The target is a gamma carbonic anhydrase family protein from Oscillospiraceae.

Target sequence: MKKPSIASSVFLAQGAQIVGDVTIGEHSSVWYNAVLRGDCAPIVVGRDTNIQDAAVLHCSQKAPTIVGDGVTVGHTAILHSCTVGNHSLIGMGAIVLDQAVIGKECLIGAGALVTPRTVIPDGSLVVGSPAKVKRTLTQEEKEQLRENALEYLALSQKAMQEN

Starting minibinder sequence: MKSRREQMLEFLLKNADKLSPTQAARVRELRQRFRNGNGSDDDEDDVIVLYTLLASRPRRYRR

In silico complex, binder last:
Amino acid sequence: MKKPSIASSVFLAQGAQIVGDVTIGEHSSVWYNAVLRGDCAPIVVGRDTNIQDAAVLHCSQKAPTIVGDGVTVGHTAILHSCTVGNHSLIGMGAIVLDQAVIGKECLIGAGALVTPRTVIPDGSLVVGSPAKVKRTLTQEEKEQLRENALEYLALSQKAMQEN
Amino acid sequence: MKSRREQMLEFLLKNADKLSPTQAARVRELRQRFRNGNGSDDDEDDVIVLYTLLASRPRRYRR
């Protein structure tokens, strides 16, 4: 089994489980009890991305999970063999399933279920189970997505200093 | 028993100081619209958006 490739600036909280073919870019953070299991296909996480408490990233055979830069993956979210574009926010408890493609600067509402092969255009607000695109995000909403990711980056840097 | 929407709105109101002025004003408008029986499906979605944005922020690091 391949070993994870994790940039030295990444914060790994207690209980984070990172197994197999997992790549994590600079300044990203993996919080308490999150599981990234790259045993069936690769998991790639970009830079400045936060994977919050108890989130799960996993894959079907030969179907990678790819998460871009500056992404927030909320508490208990599940990403399974999907692609998430840069600066998007996956709300707590949301589930994103195989071959779904989330564009850049999207907001997936808390608890949403993004079904397999769903393609979400850039800048979309998506809610519900099953998830539906409701509208385009405003500029202020897009700025909030980036600010949330930056807040987590700062928090992770403080957490690393206090170890 | 409070609905999930009501619970989300209460959370947002209790934490209004962490919202932008525009967001805080929208939360107060949403509360009023639902109180008056004028809340739309789009208003329900806006509650979820605002809740998701706020709830995804980290807790302030103590000390």

All structures and binding effects here are model predictions, and experiments might show something different.

Would you call D46P with S56M beneficial, detrimental or neutral? In the binder's third helix, D46 forms a salt bridge with target R135, while S56 rests on target L89 and hydrogen-bonds through its backbone to target Q52.

The prediction is detrimental, so the starting design stays. The variant has no reliable placement on the target. Proline may disturb the helix, or methionine may need more room than serine leaves.

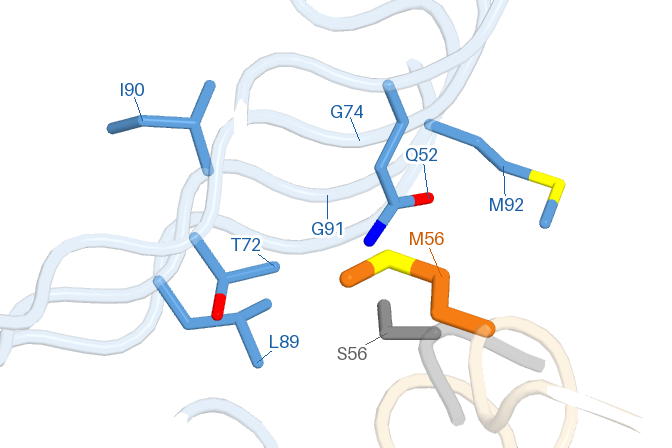
Binder edit S56M is shown near target Q52, L89 and M92, with the old side chain gray, the new one orange and target residues blue. The close-ups each come from a single predicted structure, whose polar contacts are dashed; the discussion ignores those that don't recur across predictions.

How does predicted binding shift, if at all, with L53N and A55Y? On the same helix, binder L53 lies against target L107 and Q144, and binder A55 grazes target M92.

Predicted binding shifts downward, and the edits are dropped. No dependable pose emerges. Asparagine plausibly gives up a hydrophobic contact, though tyrosine's bulk could also matter.

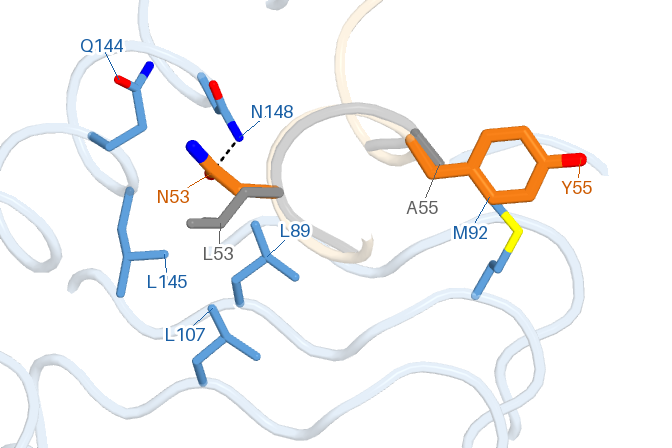
Binder edits L53N and A55Y are shown with target M92, L107 and Q144.

Is a colleague right to expect poorer binding from L53K with S56Y? These replace the leucine touching target L107 and Q144 and the serine beside target Q52 and L89.

Yes, predicted binding is far poorer, and neither edit is kept. With the pose uncertain, we can only suspect a charge on hydrophobic surface, a ring in a tight space, or both.

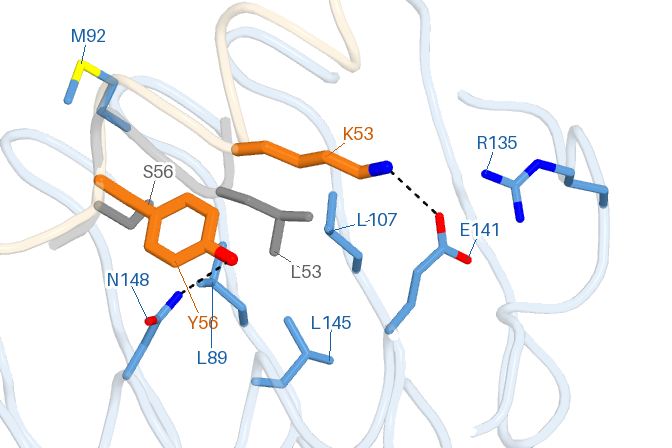
Binder edits L53K and S56Y appear among target L89, M92 and L107.

Do D46E and L53E help, hurt or make no difference? Binder D46 pairs with target R135, and binder L53 contacts target L107 and Q144.

They are predicted to hurt and are discarded. Binder E46 finds no lasting partner, E53 touches only target Q144, and binder R57 loses its salt bridge to target E151. A carboxylate probably suits target L107 less well than leucine does.

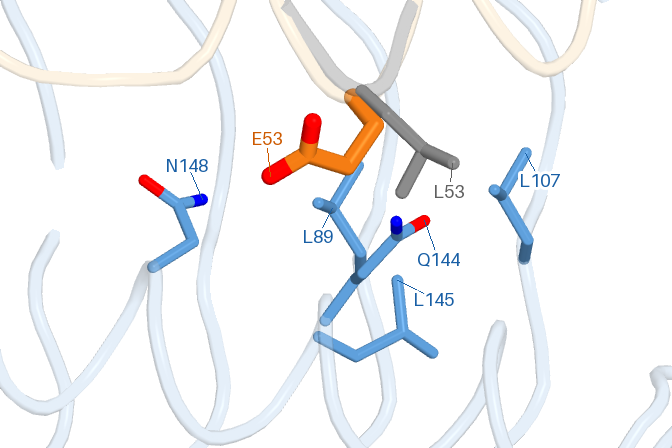
Binder edit L53E is drawn with target L107, Q144 and L145.

Which way, if either, does modelled binding move with A55W and S56Y? The binder's alanine brushes target M92, and its serine meets target Q52 and L89.

Computed binding falls sharply, leaving the starting design in place. The variant cannot be positioned with confidence. Neighboring aromatic rings may keep the helix from lying close to the target.

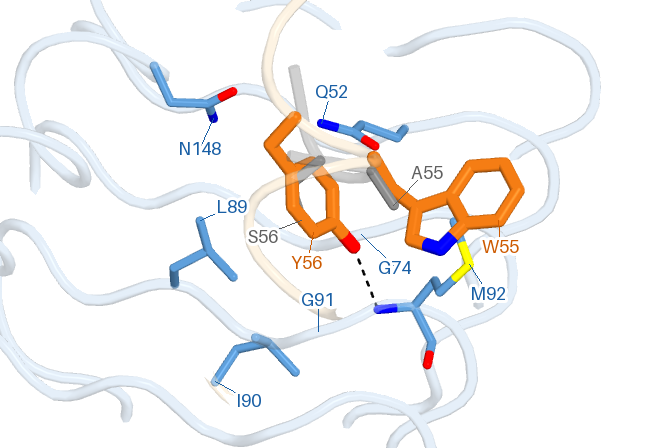
Binder edits A55W and S56Y are shown near target Q52, L89 and M92.

Would you expect L53A with S56Y to bind more poorly than the best design so far? This round shrinks the residue on target L107 and Q144 and enlarges the one on target L89.

It is indeed predicted to bind far more poorly and is rejected. Again there is no trustworthy pose. Binder Y56 has now fared badly alongside different edits, which suggests that the ring itself is a problem.

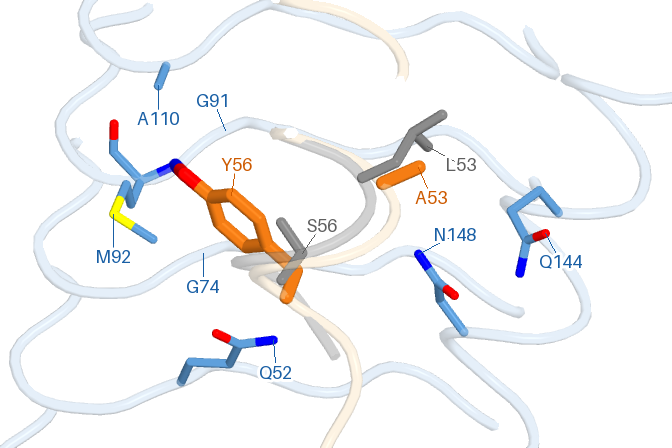
Binder edits L53A and S56Y appear with target Q52, M92 and Q144.

Which word fits D46E with Y61F: beneficial, detrimental or neutral? Binder D46 bridges to target R135, while Y61, in the binder's tail loop, has no consistent contact.

Neutral fits the prediction, and the edits are not adopted. Binder E46 loses the bridge, while F61 settles against target W31, L155 and A159. These effects may cancel, or both may be minor, which would point to L53E as the earlier trouble in D46E with L53E.

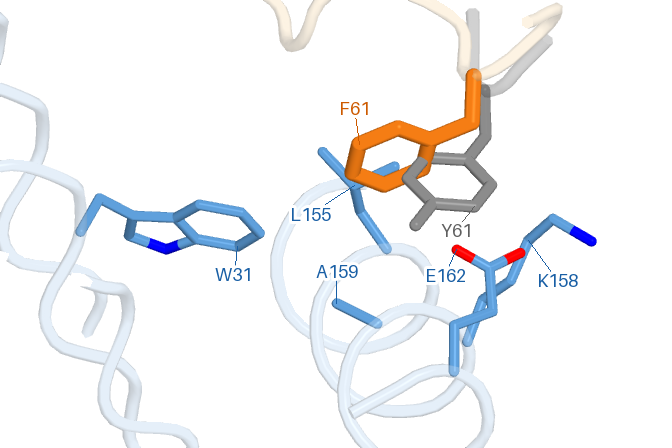
Binder edit Y61F is shown beside target W31, L155 and A159.

Can you tell how predicted binding responds to D45W with P58L? Binder D45, in the third helix, lies along target K134 and forms a salt bridge with it. Binder P58, in the tail, nestles against target E151, Y152 and L155.

Modelled binding weakens, so neither edit stays. Binder W45 touches target V127 and K134 but cannot pair charges, and L58 only skims target H75 and Y152. Losing either the salt bridge or proline's compact fit could explain the decline.

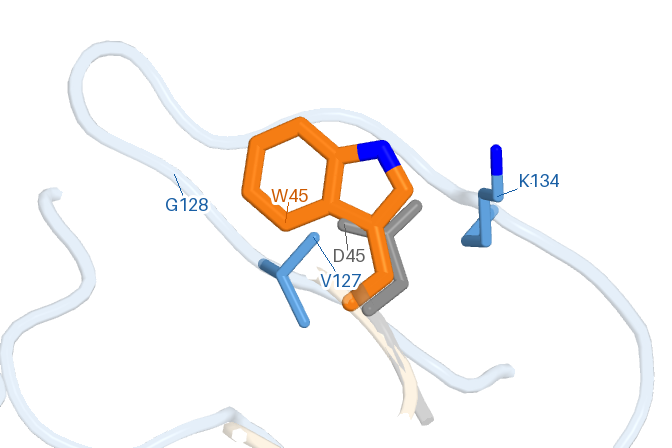
Binder edit D45W is drawn with target V127 and K134.

Is it true that L53I with Y61N weakens computed binding? Binder L53 sits on target L107 and Q144, and binder Y61 has no regular partner.

No, predicted binding is comparable, and the starting design remains. Binder I53 keeps leucine's contacts, reaches target L145 and makes a backbone hydrogen bond to target N148, while binder N61 stays free. Another hydrophobic side chain seems acceptable at 53, though the added contacts bring no evident gain.

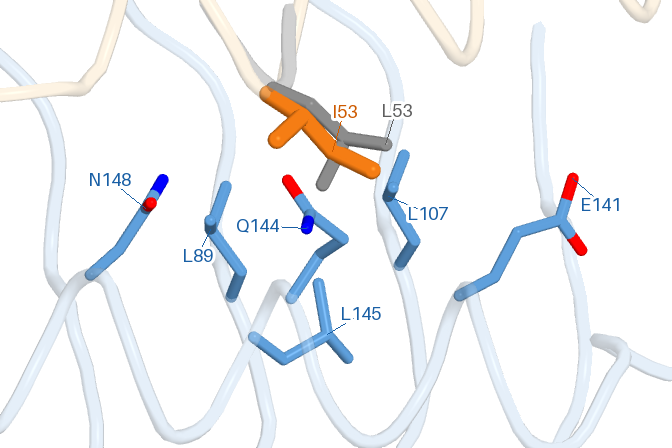
Binder edit L53I appears among target L107, Q144, L145 and N148.

Are D41E and S56A together beneficial, detrimental or neutral? Binder D41, early in the third helix, has no steady hold on the target, while S56 contacts target Q52 and L89.

They are beneficial in the prediction, and both enter the best design so far. Binder A56 keeps serine's contacts, since the hydrogen bond uses the backbone. Binder E41 just reaches target K134, and binder Q23 gains a hydrogen bond to target Q144. Alanine's preference for helices or glutamate's longer reach may help, but this round cannot separate them.

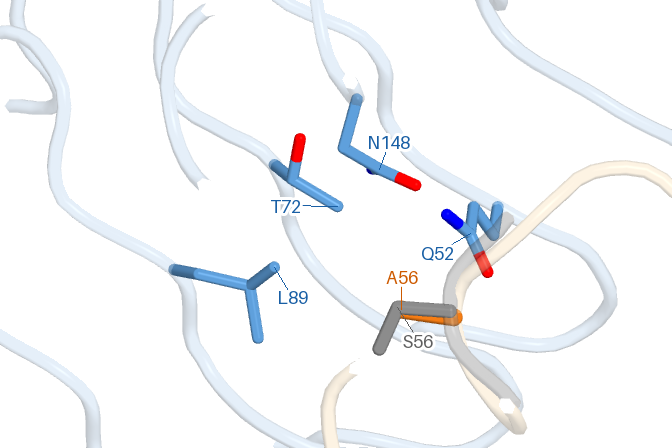
Binder edit S56A is shown with target Q52, T72 and L89.

What happens to modelled binding when this new design takes L53I and A56R? Binder L53 still touches target L107 and Q144, and A56 lies by target Q52 and L89.

Predicted binding drops steeply, and the pair is set aside. No reliable pose is found. Because L53I was tolerated earlier, the long, charged arginine is the likelier cause.

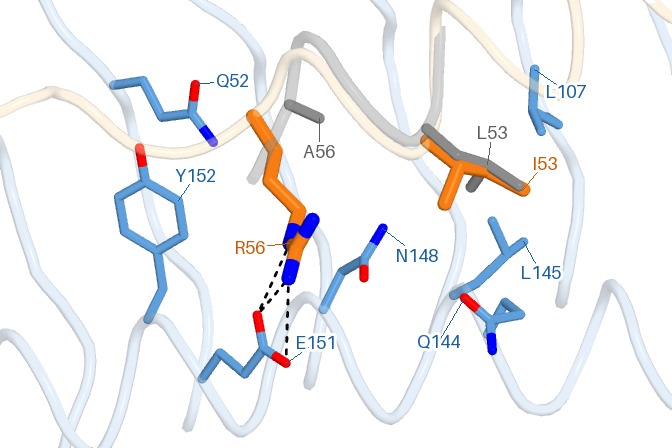
Binder edits L53I and A56R are drawn near target Q52, L107 and N148.

Should you believe a colleague who expects L53F with A55T to bind more poorly? Binder L53 rests on target L107 and Q144, and binder A55 now sits against target M92.

No, this variant is predicted to bind more strongly, and both edits carry forward. Binder F53 spreads across target L89, L107, E141, Q144 and L145. Binder T55 stays on target M92, and binder V49 gains contact with target L107. The ring probably fills this partly hydrophobic patch better than leucine, although threonine may contribute.

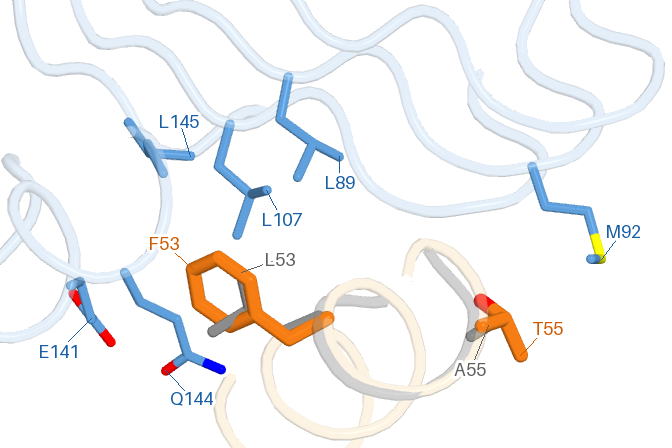
Binder edits L53F and A55T appear with target L89, M92, L107 and L145.

How would you class V49K with R57H: helpful, harmful or neutral? Binder V49, in the third helix, touches target L107, L125 and E141. Binder R57, just past the helix, forms a salt bridge with target E151.

The pair is predicted to be very harmful and is dropped. Binder K49 pairs with target E141 but leaves target L107 and approaches the positive target R135. Binder H57 touches and hydrogen-bonds to target E151. Binder Q23 also loses its bond to target Q144, and F53 its contact with target E141. Repulsion and lost packing may outweigh the new salt bridge.

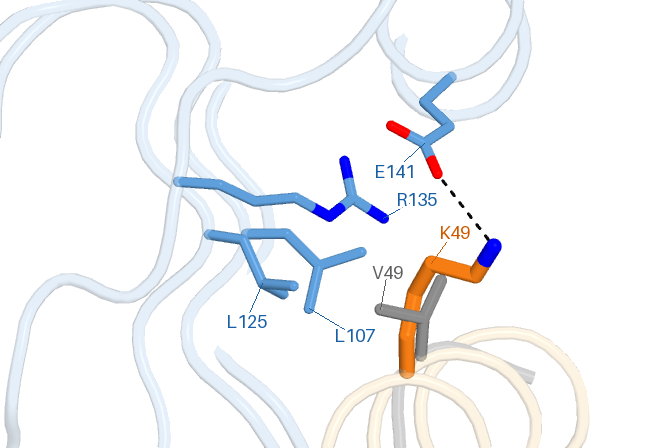
Binder edit V49K is shown among target L107, L125, R135 and E141.

Does predicted binding rise, fall or hold with E41V and A56P? Binder E41 now forms a salt bridge with target K134. Binder A56 touches target L89, and its backbone hydrogen-bonds to target Q52 and N148.

Computed binding falls a long way, so the edits are discarded. The binder shifts: P56 meets target H75 and Y152, and V41 hardly reaches target K134. Binder F53 gains a backbone bond to target N148, but V49 leaves target L107 and T55 leaves target M92. Proline may distort the helix, compounding the lost charge pair.

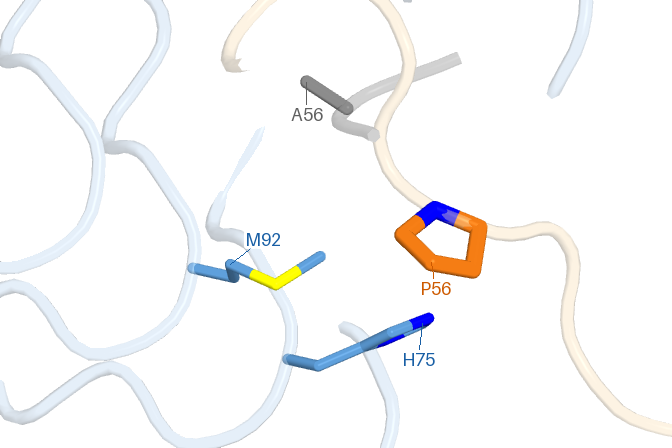
Binder edit A56P is shown near target H75 and M92, with the old binder laid onto the new pose.

Is it fair to expect weaker binding from A56R with R63Y? Binder A56 sits against target L89 and bonds to target Q52 and N148, while the binder's terminal R63 has no stable contact.

Yes, modelled binding is far weaker, and neither edit is retained. The pose is unresolved, as it was with arginine at 56 before, suggesting that this site has little room.

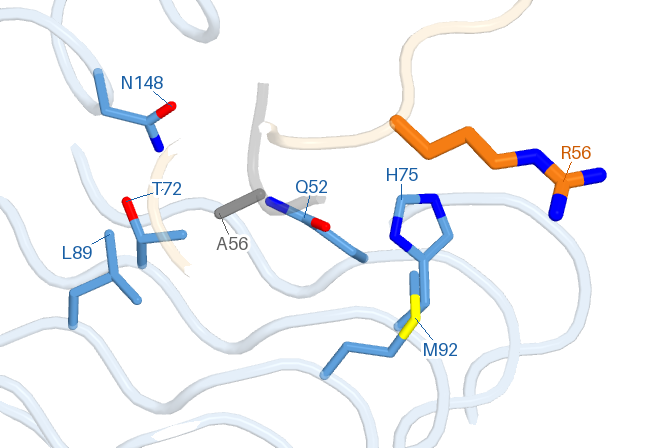
Binder edit A56R is shown near target Q52, L89 and N148, with the variant laid onto the earlier design's pose.

Would you judge V49A with R57L beneficial, detrimental or neutral? Binder V49 contacts target L107, L125 and E141, and binder R57 pairs with target E151.

The predicted effect is beneficial, and both edits join the best design so far. Binder A49 touches only target L125, while L57 lies against target N148 and E151. Elsewhere in the binder, F53 gains a backbone bond to target N148, Y61 meets target E151, and R63 hydrogen-bonds to target Q144. A smaller residue at 49 may let the helix settle, or leucine's packing may more than replace the salt bridge.

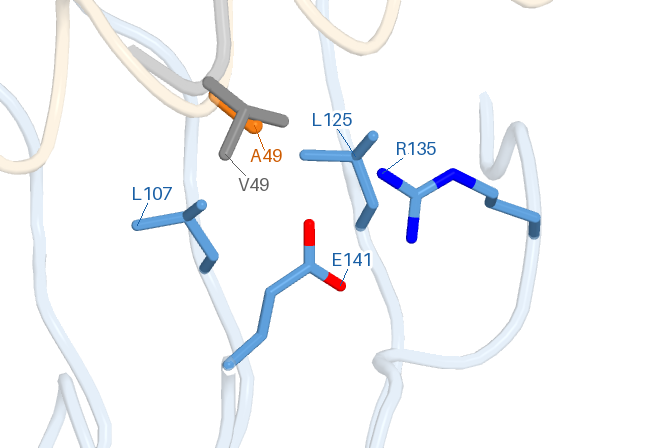
Binder edit V49A is drawn with target L107, L125 and E141.

How, if at all, do T22S and V27T shift computed binding? Both positions lie in the binder's second helix, and neither old residue consistently touches the target.

Predicted binding stays about level, so the edits are left out. Binder S22 hydrogen-bonds to target E140, and binder T27 remains unengaged. The new bond may offer little over bonding to water.

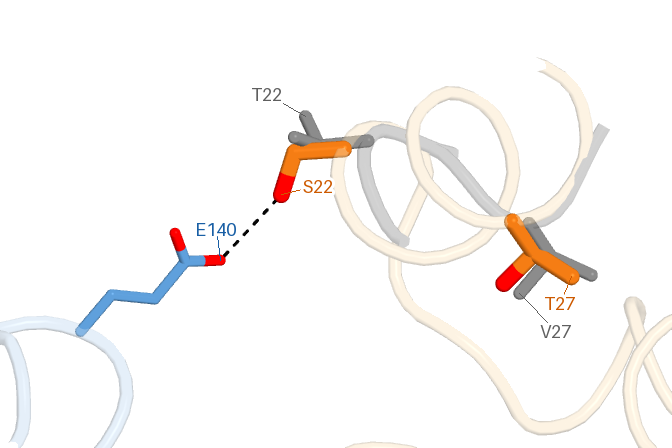
Binder edits T22S and V27T are shown with target E140.

Do you share a colleague's view that predicted binding is poorer with Q23N and F53Y? Binder Q23, in the second helix, hydrogen-bonds to target Q144. Binder F53 covers target L89, L107, E141, Q144 and L145, with its backbone bonded to target N148.

The prediction agrees, by a wide margin, and the pair is rejected. Binder N23 keeps its bond, but Y53 retains only target Q144. Binder L57 loses its packing, and binder R63 its hydrogen bond. The likeliest explanation is that tyrosine's hydroxyl fits poorly among the target's leucines.

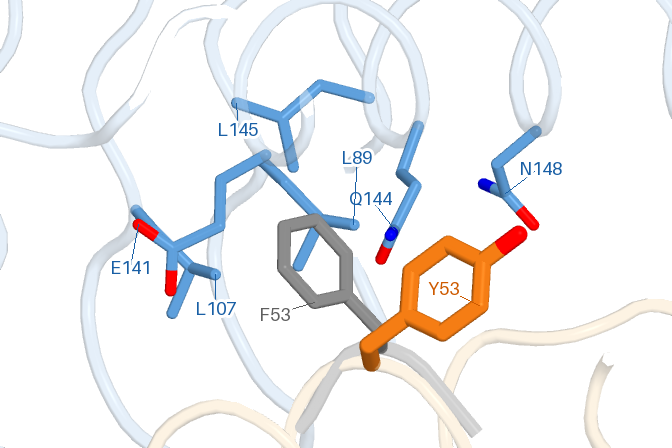
Binder edit F53Y appears among target L89, L107, Q144 and L145.

Is A56S with R63F beneficial, detrimental or neutral? Binder A56 contacts target Q52 and L89, while binder R63 hydrogen-bonds to target Q144 and forms a salt bridge with target E147.

It is predicted to be neutral and is not adopted. Binder S56 keeps alanine's contacts. In the binder's tail, F63 disengages and Y61 leaves target E151, which binder R59 now pairs with. Smallness seems to matter more at 56 than the choice between serine and alanine.

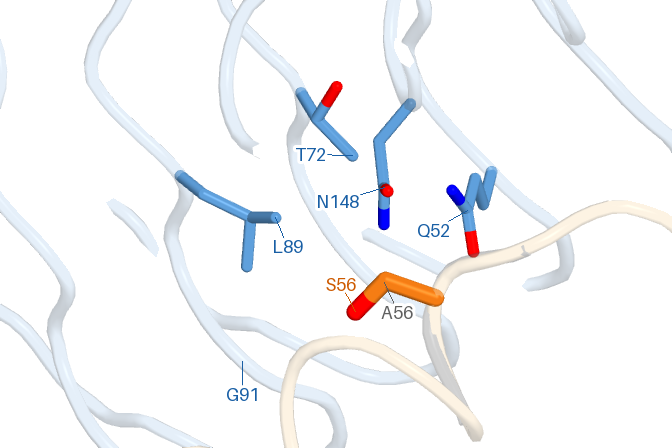
Binder edit A56S is shown with target Q52, L89 and N148.

The best design overall carries D41E, V49A, L53F, A55T, S56A and R57L. It is predicted to bind far better than the start, and its interface is modelled with confidence.

Final sequence: MKSRREQMLEFLLKNADKLSPTQAARVRELRQRFRNGNGSEDDEDDVIALYTFLTALPRRYRR

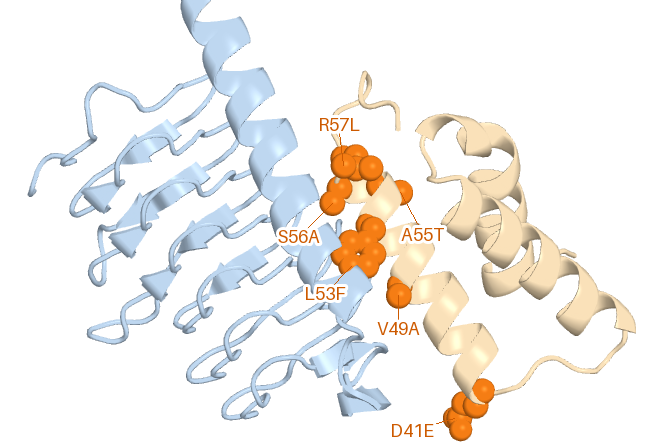
The final complex is shown with the target pale blue, the binder pale orange and the side chains that differ from the start as orange spheres.

Against this target, the predictions favor a closely seated helix, though paired edits make each position's preference an inference. They favor phenylalanine at binder position 53, against target L89, L107 and L145, and alanine or serine at 56, where the backbone bonds to target Q52. Around these, the favored binder has a small nonpolar A49 on target L125, T55 on target M92, and L57 along target N148 and E151. It retains T52 against target L107, G109 and A110, and P58 against target E151, Y152 and L155. Its acidic E41 and D46 pair with target K134 and R135, while tail positions 61 and 63 appear forgiving.

The predictions disfavor variants with bulk or proline at binder position 56, a polar or charged group at 53, even tyrosine's hydroxyl, large rings at 55, or lysine at 49 near target R135.